# Tuning an antibody against the molybdopterin synthase sulfur carrier subunit

The target is the molybdopterin synthase sulfur carrier subunit: MVKVEFLGPIGKADMELEVSSLKELKEVLKKDQELSSWLEDCAVAVNDTIVNSLEVALRSGDRVSLLPPVCGG

The starting antibody Fv, numbered sequentially along each chain: VH: QVQLVQSGAEVKKPGASVKVSCKGSGYQFIHRAIHWVRQAPGQRLEWIGEISAFWDIERYNQKFKGRVTLTVDISASTAYMELSSLRSEDTAVYYCARLFRGGFGDPIWGQGTLVTVSS VL: DVVMTQSPLSLPVTPGEPASISCRSSQSLVDSKGLTLLNWYLQKPGQSPQLLIYGASNRASGVPDRFSGSGSGTDFTLKISRVEAEDVGVYYCMQSLETPLTFGQGTKVEIK

In silico complex, binder last:
């Protein structure tokens, strides 16, 4: 199980999913209507490290965080 | 500082194509969508489409169906908009922008690129 | 496509006086989480658009507090409590709920 966290103003509860890659996770998240106006605005981190590719394998116990932008001050 | 810098003005004949570049700096380019918006003289702003390399998302305004191609070169932090089969009504200022649909975050707009289509 | 309709389209003002701009959408701009995806932009002469208001009522970074937004659902208002000379330009409402993203016709604010 991979834990998916939605940070900041997204307000969505954590999910646990059986996925083996960020590509697979992306396809699951793209179908979620609660995320439709947020998804493309988010950066992604795996185990607190921001990633720059969807070619990332995921293992049981991994954490994936969706990081929305925040307005600067 | 965060900015988007676009390529220079273009003059084209009807039937030609134009490719406008938009280079980002000061932020993680791969993680943010780039939107394209145009404004013909005296007209409202008109959304052309968007591209996100990370999310593998491309969306196009159907008004431009088949004539617009959006691409990103991640290593160069540069987005491109190519518009084909140009007509005189395509004369406009073309903007790229890092917009956030959810409303949070600071949008950044490029300086605009004038494309003139004339015989 | 979501149609955005602004009024007035032209708004001559005297400096120091208030101004008010209306925007209506052809459908609700409230998303499934209750957020209102309505933005206000100002395009000053010769410049790129700049964000004034997001979420119908939240001022963007660096925007003076004389600008305020209100409304929900399909009816929205931008108010300028005291217009200054630097406020001239074309004001646009924009919805970001659905693609294509759509703008109103614009309201040209100018000093009379």
């Amino acid at each position: 199980m991979v834990k998916v966290e939605f940070l900041g103003p997204i307000g969505k509860a954590d999910m646990e999913l059986e996925v083996s890659s960020l590509k697979e996770l992306k396809e699951v998240l793209k179908k979620d209507q609660e995320l439709s106006s947020w998804l493309e605005d988010c950066a992604v981190a795996v185990n607190d490290t921001i990633v720059n590719s969807l070619e990332v394998a995921l293992r049981s116990g991994d954490r994936v965080s969706l990081l929305p932008p925040v307005c600067g001050g | 500082q965060v900015q988007l810098v676009q390529s220079g003005a273009e003059v084209k004949k009807p039937g030609a194509s134009v490719k406008v570049s938009c280079k980002g700096s000061g932020y993680q380019f791969i993680h943010r969508a780039i939107h394209w918006v145009r404004q013909a003289p005296g007209q409202r702003l008109e959304w052309i489409g968007e591209i996100s390399a990370f999310w593998d998302i491309e969306r196009y305004n159907q008004k431009f169906k088949g004539r617009v191609t959006l691409t990103v070169d991640i290593s160069a932090s540069t987005a491109y908009m190519e518009l084909s089969s140009l007509r005189s009504e395509d004369t406009a200022v073309y903007y790229c922008a890092r917009l956030f649909r959810g409303g949070f975050g600071d949008p950044i707009w490029g300086q605009g690129t004038l494309v003139t289509v004339s015989s | 496509d979501v149609v955005m309709t602004q009024s007035p389209l032209s708004l001559p003002v005297t400096p120091g006086e208030p101004a008010s701009i209306s925007c209506r959408s052809s459908q609700s701009l409230v998303d499934s989480k209750g957020l209102t995806l309505l933005n206000w932009y100002l395009q000053k002469p010769g410049q790129s658009p700049q964000l004034l208001i997001y979420g119908a009522s939240n001022r963007a970074s660096g925007v003076p507090d004389r600008f305020s937004g209100s409304g929900s659902g399909t009816d929205f208002t931008l108010k300028i409590s005291r217009v200054e000379a630097e406020d001239v330009g074309v004001y646009y409402c924009m919805q970001s709920l659905e693609t294509p993203l759509t703008f109103g016709q614009g309201t040209k604010v100018e000093i009379k």

All structures here are modeled, so every binding effect is a prediction rather than a measurement.

## The loops around target Trp38, Glu40 and Asp41

Is the predicted effect of heavy-chain R101L with light-chain L35W on affinity positive, negative, or null?

Result: Strongly negative. In the starting design, our first reference, heavy-chain Arg101 forms a salt bridge with target Glu40, and light-chain Leu35 rests against target Trp38. The mutant cannot be placed reliably. Losing the charge pair is a plausible cause, though the bulkier tryptophan may contribute.

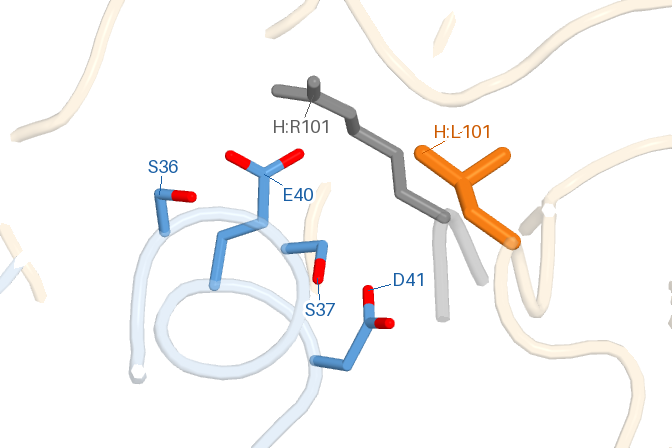
Heavy-chain R101L overlaid on the reference pose, with the old side chain gray, the new one orange and target residues, including Glu40 and Asp41, blue. The close-ups each come from a single predicted structure, whose polar contacts are dashed; the text goes by what most predictions agree on, which may be fewer bonds.

Consider heavy-chain H31F and F104L. Do they raise, lower, or preserve predicted binding?

Result: They raise it, and this mutant becomes the reference. Phe31 gives up histidine's hydrogen bond to the target Val51 backbone, but packs against target Val44 and Val51 as well as Ala43 and Ile50. That nonpolar patch plausibly suits phenylalanine. Leu104 keeps the contacts with target Pro9 and Trp38, and either swap could carry the gain.

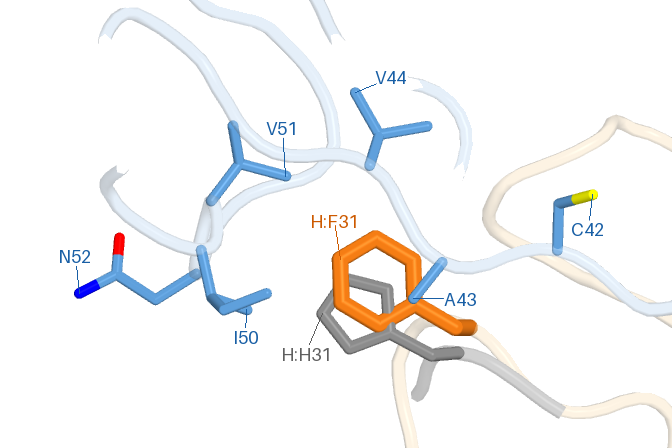
Heavy-chain H31F beside target Ala43, Val44, Ile50 and Val51.

Quick check on heavy-chain S52D, F100N and G102H: gain, loss, or wash?

Result: A predicted gain, and all three join the reference. Asn100 hydrogen-bonds to target Asp41, a polar partner that phenylalanine only leaned on. His102 trades glycine's backbone bond to that aspartate for packing against target Ser37 and Trp38, while Asp52 meets target Glu40. Heavy-chain Arg32 also gains a salt bridge to target Asp41.

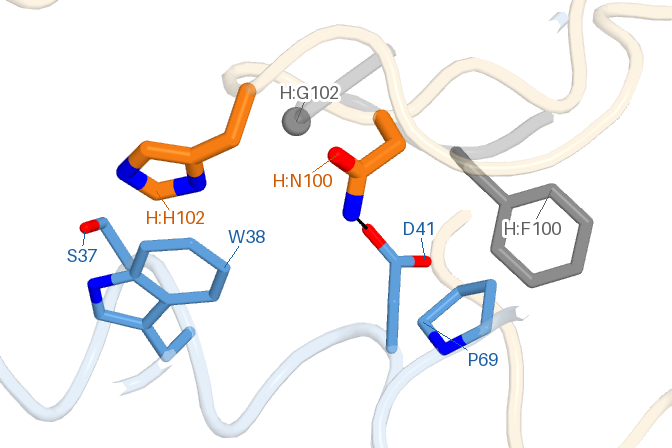
Heavy-chain G102H and F100N with target Ser37, Trp38, Asp41 and Pro69.

Do heavy-chain F31Y and L99D give better predicted affinity than the reference has?

Result: No, far poorer, with no dependable binding pose. Tyr31 would bring a hydroxyl to the nonpolar patch at target Cys42, Ala43 and Ile50. Asp99 would put a negative charge near target Asp41, which leucine only grazes. Either mismatch could be responsible.

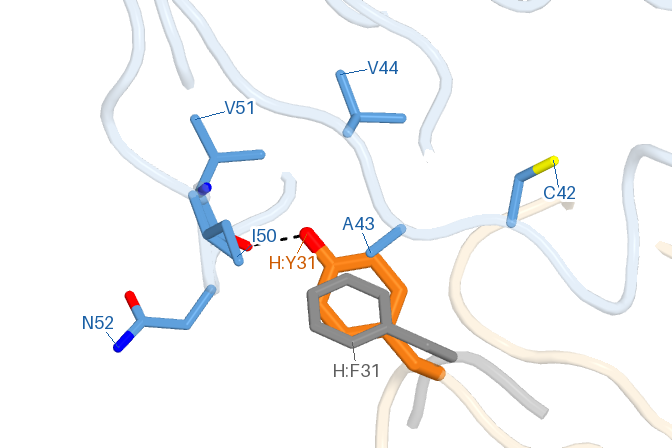
Heavy-chain F31Y near target Cys42, Ala43 and Ile50.

Is the modeled effect of heavy-chain H102P and G105L plus light-chain R59K positive, negative, or null?

Result: Strongly negative, and the pose is again uncertain. Proline removes the histidine ring that lies against target Ser37 and Trp38, and leucine replaces a glycine whose backbone bonds to that of target Val70. Both may restrict the loop's shape. Light-chain Arg59 has no stable target contact to lose.

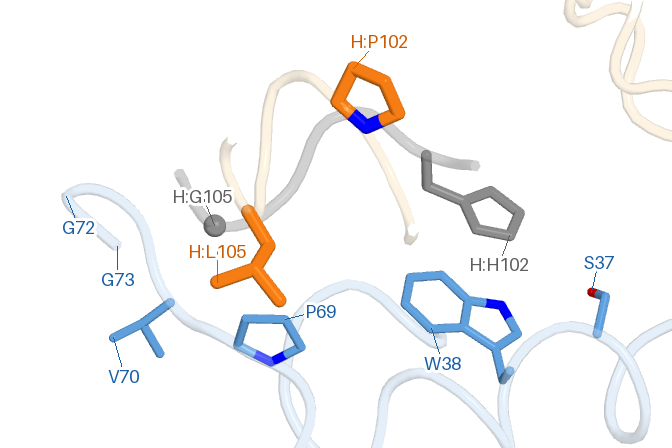
Heavy-chain G105L and H102P with target Ser37, Trp38 and Val70.

Consider heavy-chain A33K, F54Y and G103Q. Do they raise, lower, or preserve predicted binding?

Result: They lower it sharply. Lys33 gains a salt bridge to target Glu40, Tyr54 bonds to the target backbone at Val44 and Val51, and Gln103 finds no lasting partner. But Ala33's backbone bonds to target Glu40 and Asp41 disappear, as does the heavy-chain Arg32 salt bridge. The new polar contacts apparently cannot repay those losses.

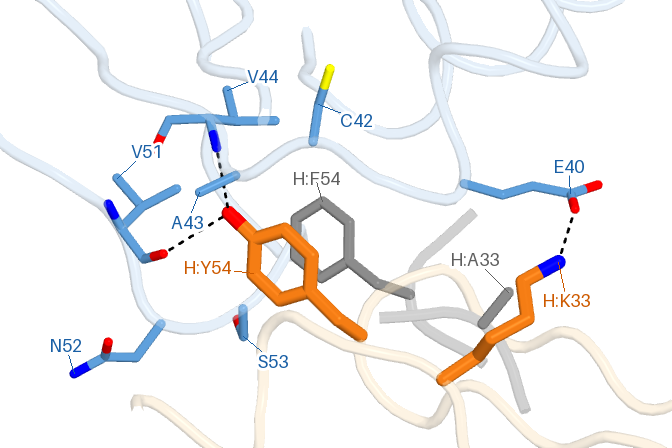
Heavy-chain F54Y and A33K with target Glu40, Val44 and Val51.

Quick check on heavy-chain H102Q with light-chain K33R: gain, loss, or wash?

Result: A predicted loss. Gln102 only brushes target Ser37 and Trp38, suggesting that it fills this spot less well than histidine's flat ring. Light-chain Arg33 adds a bond to the target Pro9 backbone and reaches Trp38, but heavy-chain Trp55 loses its packing against target Glu40.

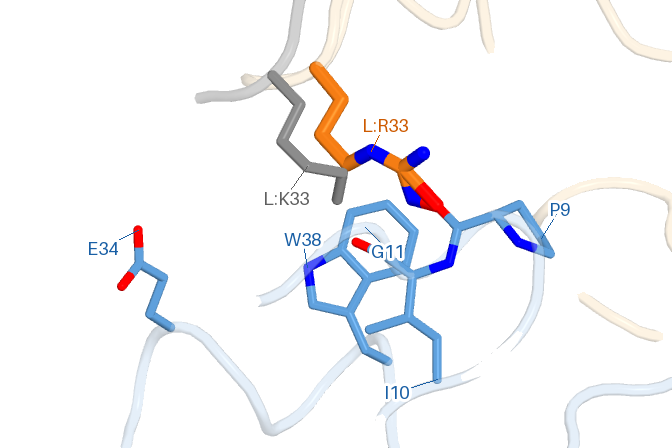
Light-chain K33R beside target Pro9, Ile10 and Trp38.

Do heavy-chain H102R and G103A improve on the reference's predicted affinity?

Result: No, it is far poorer. Arg102 leaves target Ser37 and Trp38 for a salt bridge with Asp41, while Ala103 skims target Val70. The pose shifts, and heavy-chain Ala33 loses its hold on target Glu40 and Asp41. The new charge pair seems to come at the expense of the existing fit.

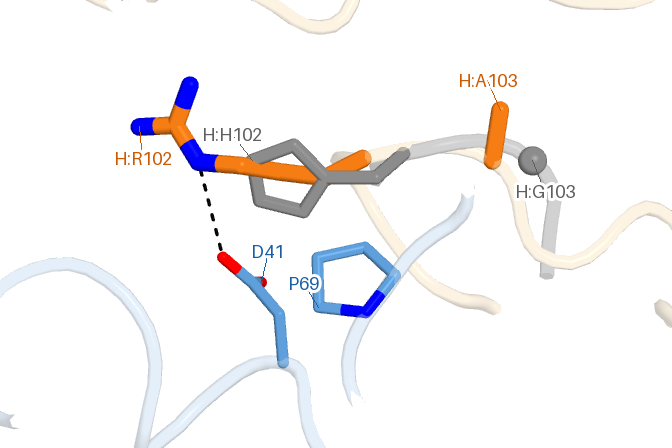
Heavy-chain H102R and G103A near target Asp41 and Pro69, with the reference overlaid on the mutant's pose.

Is the computed effect of heavy-chain I30T, A33V and L99I positive, negative, or null?

Result: Strongly negative. Positions 30 and 99 remain marginal contacts. Val33 still touches target Glu40, but alanine's backbone bonds vanish along with the heavy-chain Arg32 salt bridge. The echo of the Lys33 mutant suggests there is little room here for a larger side chain.

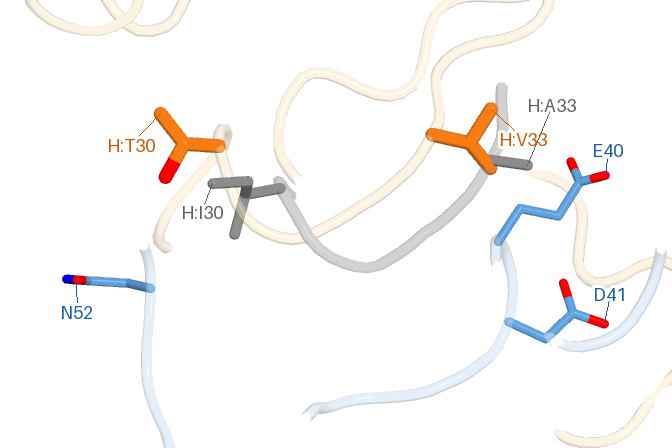
Heavy-chain A33V and I30T with target Glu40, Asp41 and Asn52.

Consider heavy-chain R59L and H102W with light-chain Y54H. Do they raise, lower, or preserve predicted binding?

Result: They lower it greatly. Leu59 cannot replace arginine's salt bridge to target Glu40 or its hydrogen bond to Ser36. Trp102, despite its size, loses the packing against target Ser37 and Trp38. Light-chain His54 gives up only a faint touch on the target's tail.

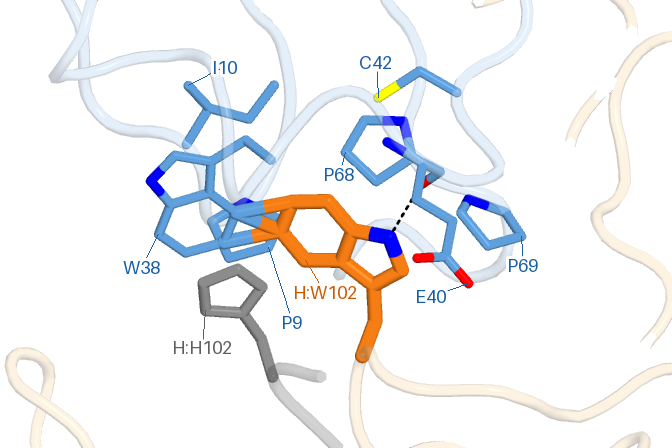
Heavy-chain H102W among target Pro9, Trp38, Glu40 and Pro69.

Quick check on heavy-chain D52S, H102L and L104F: gain, loss, or wash?

Result: A predicted loss. Ser52 adds a hydrogen bond to the target Glu40 backbone, and Phe104 extends leucine's contacts to target Val70. Leu102 keeps target Trp38 but lets go of Ser37. That may matter, though with most changes adding contacts, the explanation is incomplete.

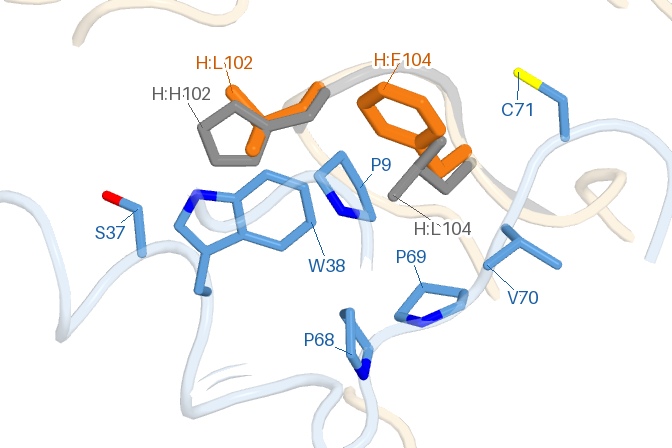
Heavy-chain L104F and H102L with target Pro9, Ser37, Trp38 and Val70.

## Heavy-chain positions 30 and 32 and their surroundings

Do heavy-chain I30L, D52S and L99F give better predicted affinity than the reference has?

Result: Yes, and this mutant takes over as the reference. Leu30 sits more firmly against target Asn52, while Phe99, like leucine, hardly reaches target Asp41. Ser52 bonds to the target Glu40 backbone and removes a negative charge beside it. That looks favorable, but the previous mutant shares the swap, so it cannot take sole credit. Heavy-chain Trp55 also gains packing against target Leu29 and Cys42.

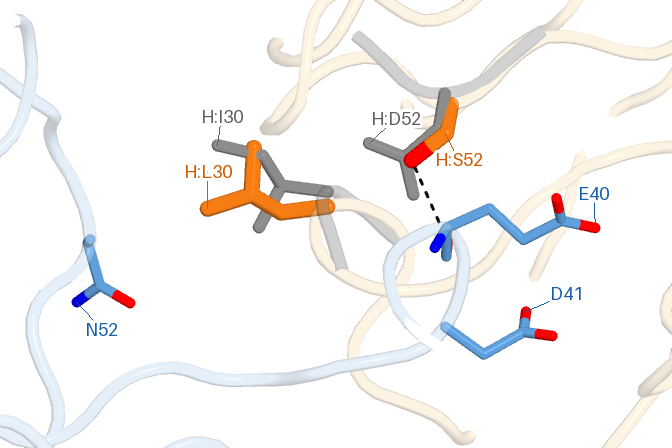
Heavy-chain D52S and I30L with target Glu40, Asp41 and Asn52.

Is the predicted effect of heavy-chain L30F, E50G and G105L positive, negative, or null?

Result: Negative. Phe30 keeps the contact with target Asn52, and Gly50 removes a like charge near target Glu40. However, Leu105 exchanges glycine's backbone bond with target Val70 for packing against Pro69, and the heavy-chain Arg32 salt bridge breaks. These losses may outweigh any relief from repulsion.

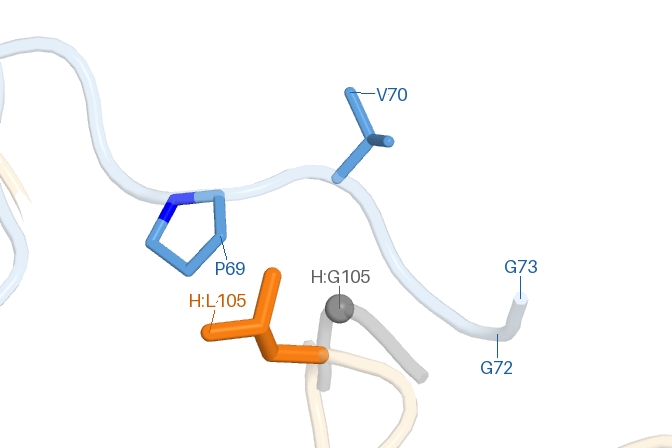
Heavy-chain G105L beside target Pro69, Val70, Gly72 and Gly73.

Consider heavy-chain R32P and F99Y. Do they raise, lower, or preserve modeled binding?

Result: They lower it. Pro32 still touches target Asp41 but has no charge to pair with it, and Tyr99 remains peripheral. Heavy-chain Ala33 and Ser52 lose hydrogen bonds to target Asp41 and Glu40, respectively, so the disturbance appears to spread through the polar network.

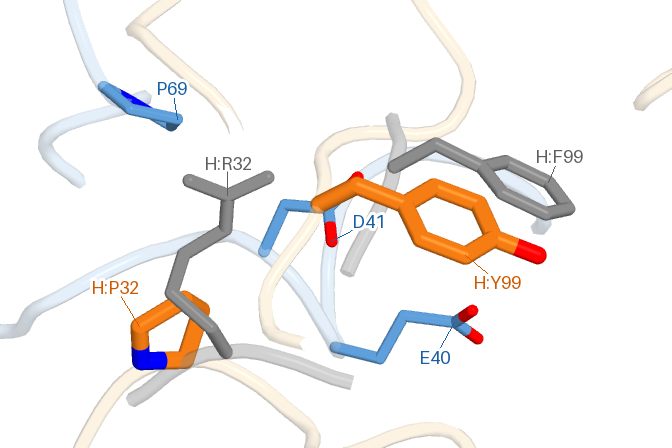
Heavy-chain R32P and F99Y with target Glu40, Asp41 and Pro69.

## The aromatic tip of the second heavy-chain loop

Quick check on heavy-chain F54W, F99L and N100T: gain, loss, or wash?

Result: A predicted loss. Trp54 covers more of the target, adding Leu22, Val51 and Asn52, and position 99 changes little. But Thr100 lacks asparagine's hydrogen bond to target Asp41, and heavy-chain Arg101 loses its salt bridge to target Glu40. Broader packing seems a poor trade for those bonds.

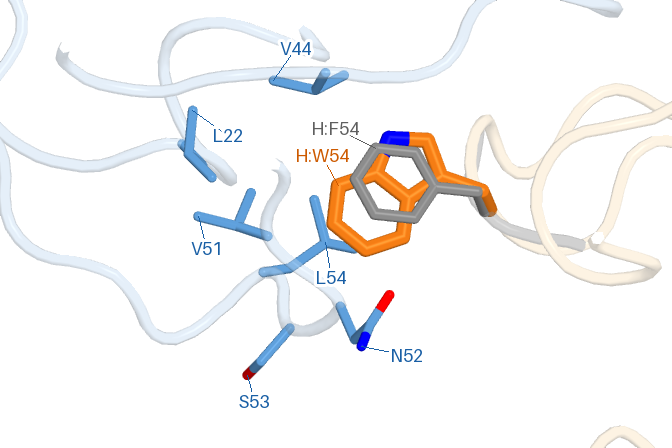
Heavy-chain F54W among target Leu22, Val44, Val51 and Leu54.

Do heavy-chain W55Y and N100Y improve on the reference's predicted affinity?

Result: No, it is far poorer. Tyr55 preserves tryptophan's hydrogen bonds, but its smaller ring no longer packs against target Lys26, Leu29, Cys42, Val44 or Leu66. Tyr100 loses the hydrogen bond to target Asp41, and the heavy-chain Arg32 salt bridge goes too. Both sites probably contribute.

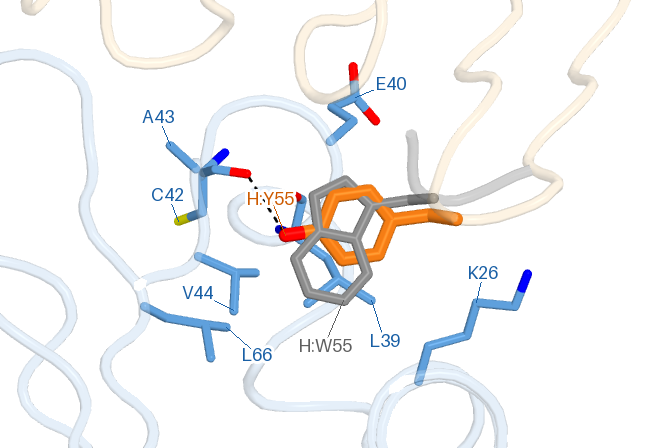
Heavy-chain W55Y with target Lys26, Leu39, Val44 and Leu66.

Is the expected effect of heavy-chain E50R, W55Y and D106Y on affinity positive, negative, or null?

Result: Strongly negative. Arg50 forms a salt bridge with target Glu40, but heavy-chain Arg59 and Arg101 lose theirs, perhaps through competition. Tyr55 again falls short of target Val44 and Leu66, and Tyr106 drops aspartate's contacts with target Gly72 and Gly73.

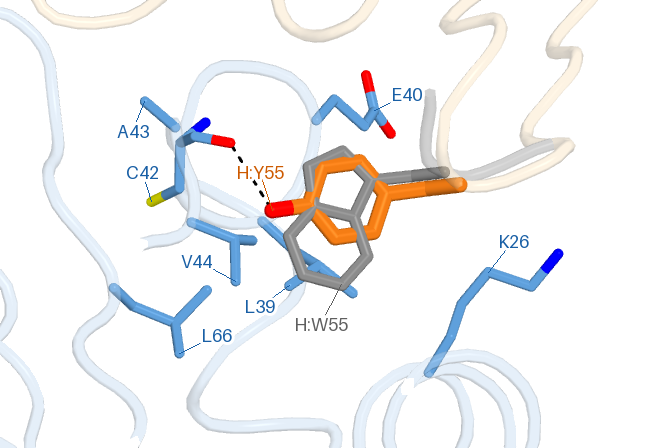
Heavy-chain W55Y with target Leu39, Glu40, Cys42 and Val44.

## The whole interface

The best design is the reference set by I30L, D52S and L99F: VH: QVQLVQSGAEVKKPGASVKVSCKGSGYQFLFRAIHWVRQAPGQRLEWIGEISAFWDIERYNQKFKGRVTLTVDISASTAYMELSSLRSEDTAVYYCARFNRHGLGDPIWGQGTLVTVSS VL: DVVMTQSPLSLPVTPGEPASISCRSSQSLVDSKGLTLLNWYLQKPGQSPQLLIYGASNRASGVPDRFSGSGSGTDFTLKISRVEAEDVGVYYCMQSLETPLTFGQGTKVEIK

It is predicted to bind far better than the start, with a confidently modeled interface. It carries heavy-chain I30L, H31F, L99F, F100N, G102H and F104L. Heavy-chain position 52 is back to serine, and the light chain is unchanged.

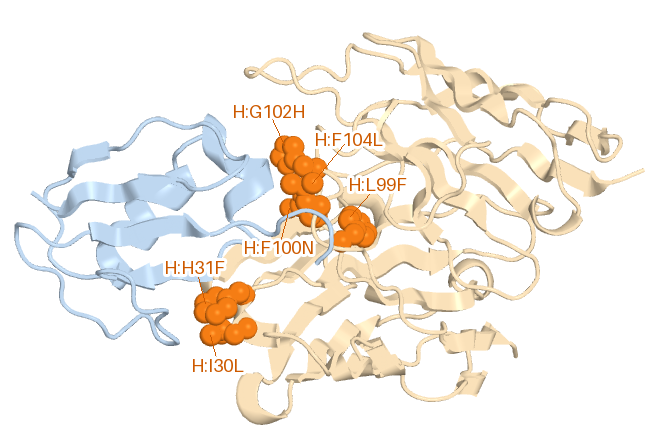
The final complex, with the target pale blue, the binder pale orange and side chains that differ from the start as orange spheres.

Every mutant combines swaps, so preferences at single positions are inferences. Around target Glu40 and Asp41, the predictions favor a precise heavy-chain network: arginines at 32, 59 and 101 for salt bridges, Ser52 and Asn100 for hydrogen bonds, and a small Ala33 that lets the backbone approach.

Beside that network, they favor well-fitted heavy-chain packing. Trp55 reaches target Leu29, Val44 and Leu66, while phenylalanines at 31 and 54 cover neighboring nonpolar surface. Histidine at 102 fits target Ser37 and Trp38, leucine suffices at 104, and Gly105 and Asp106 hold the target's tail.

The predictions argue against enlarging heavy-chain Ala33 or Gly105, shrinking Trp55, replacing His102, or adding a salt bridge that displaces bonds already in place.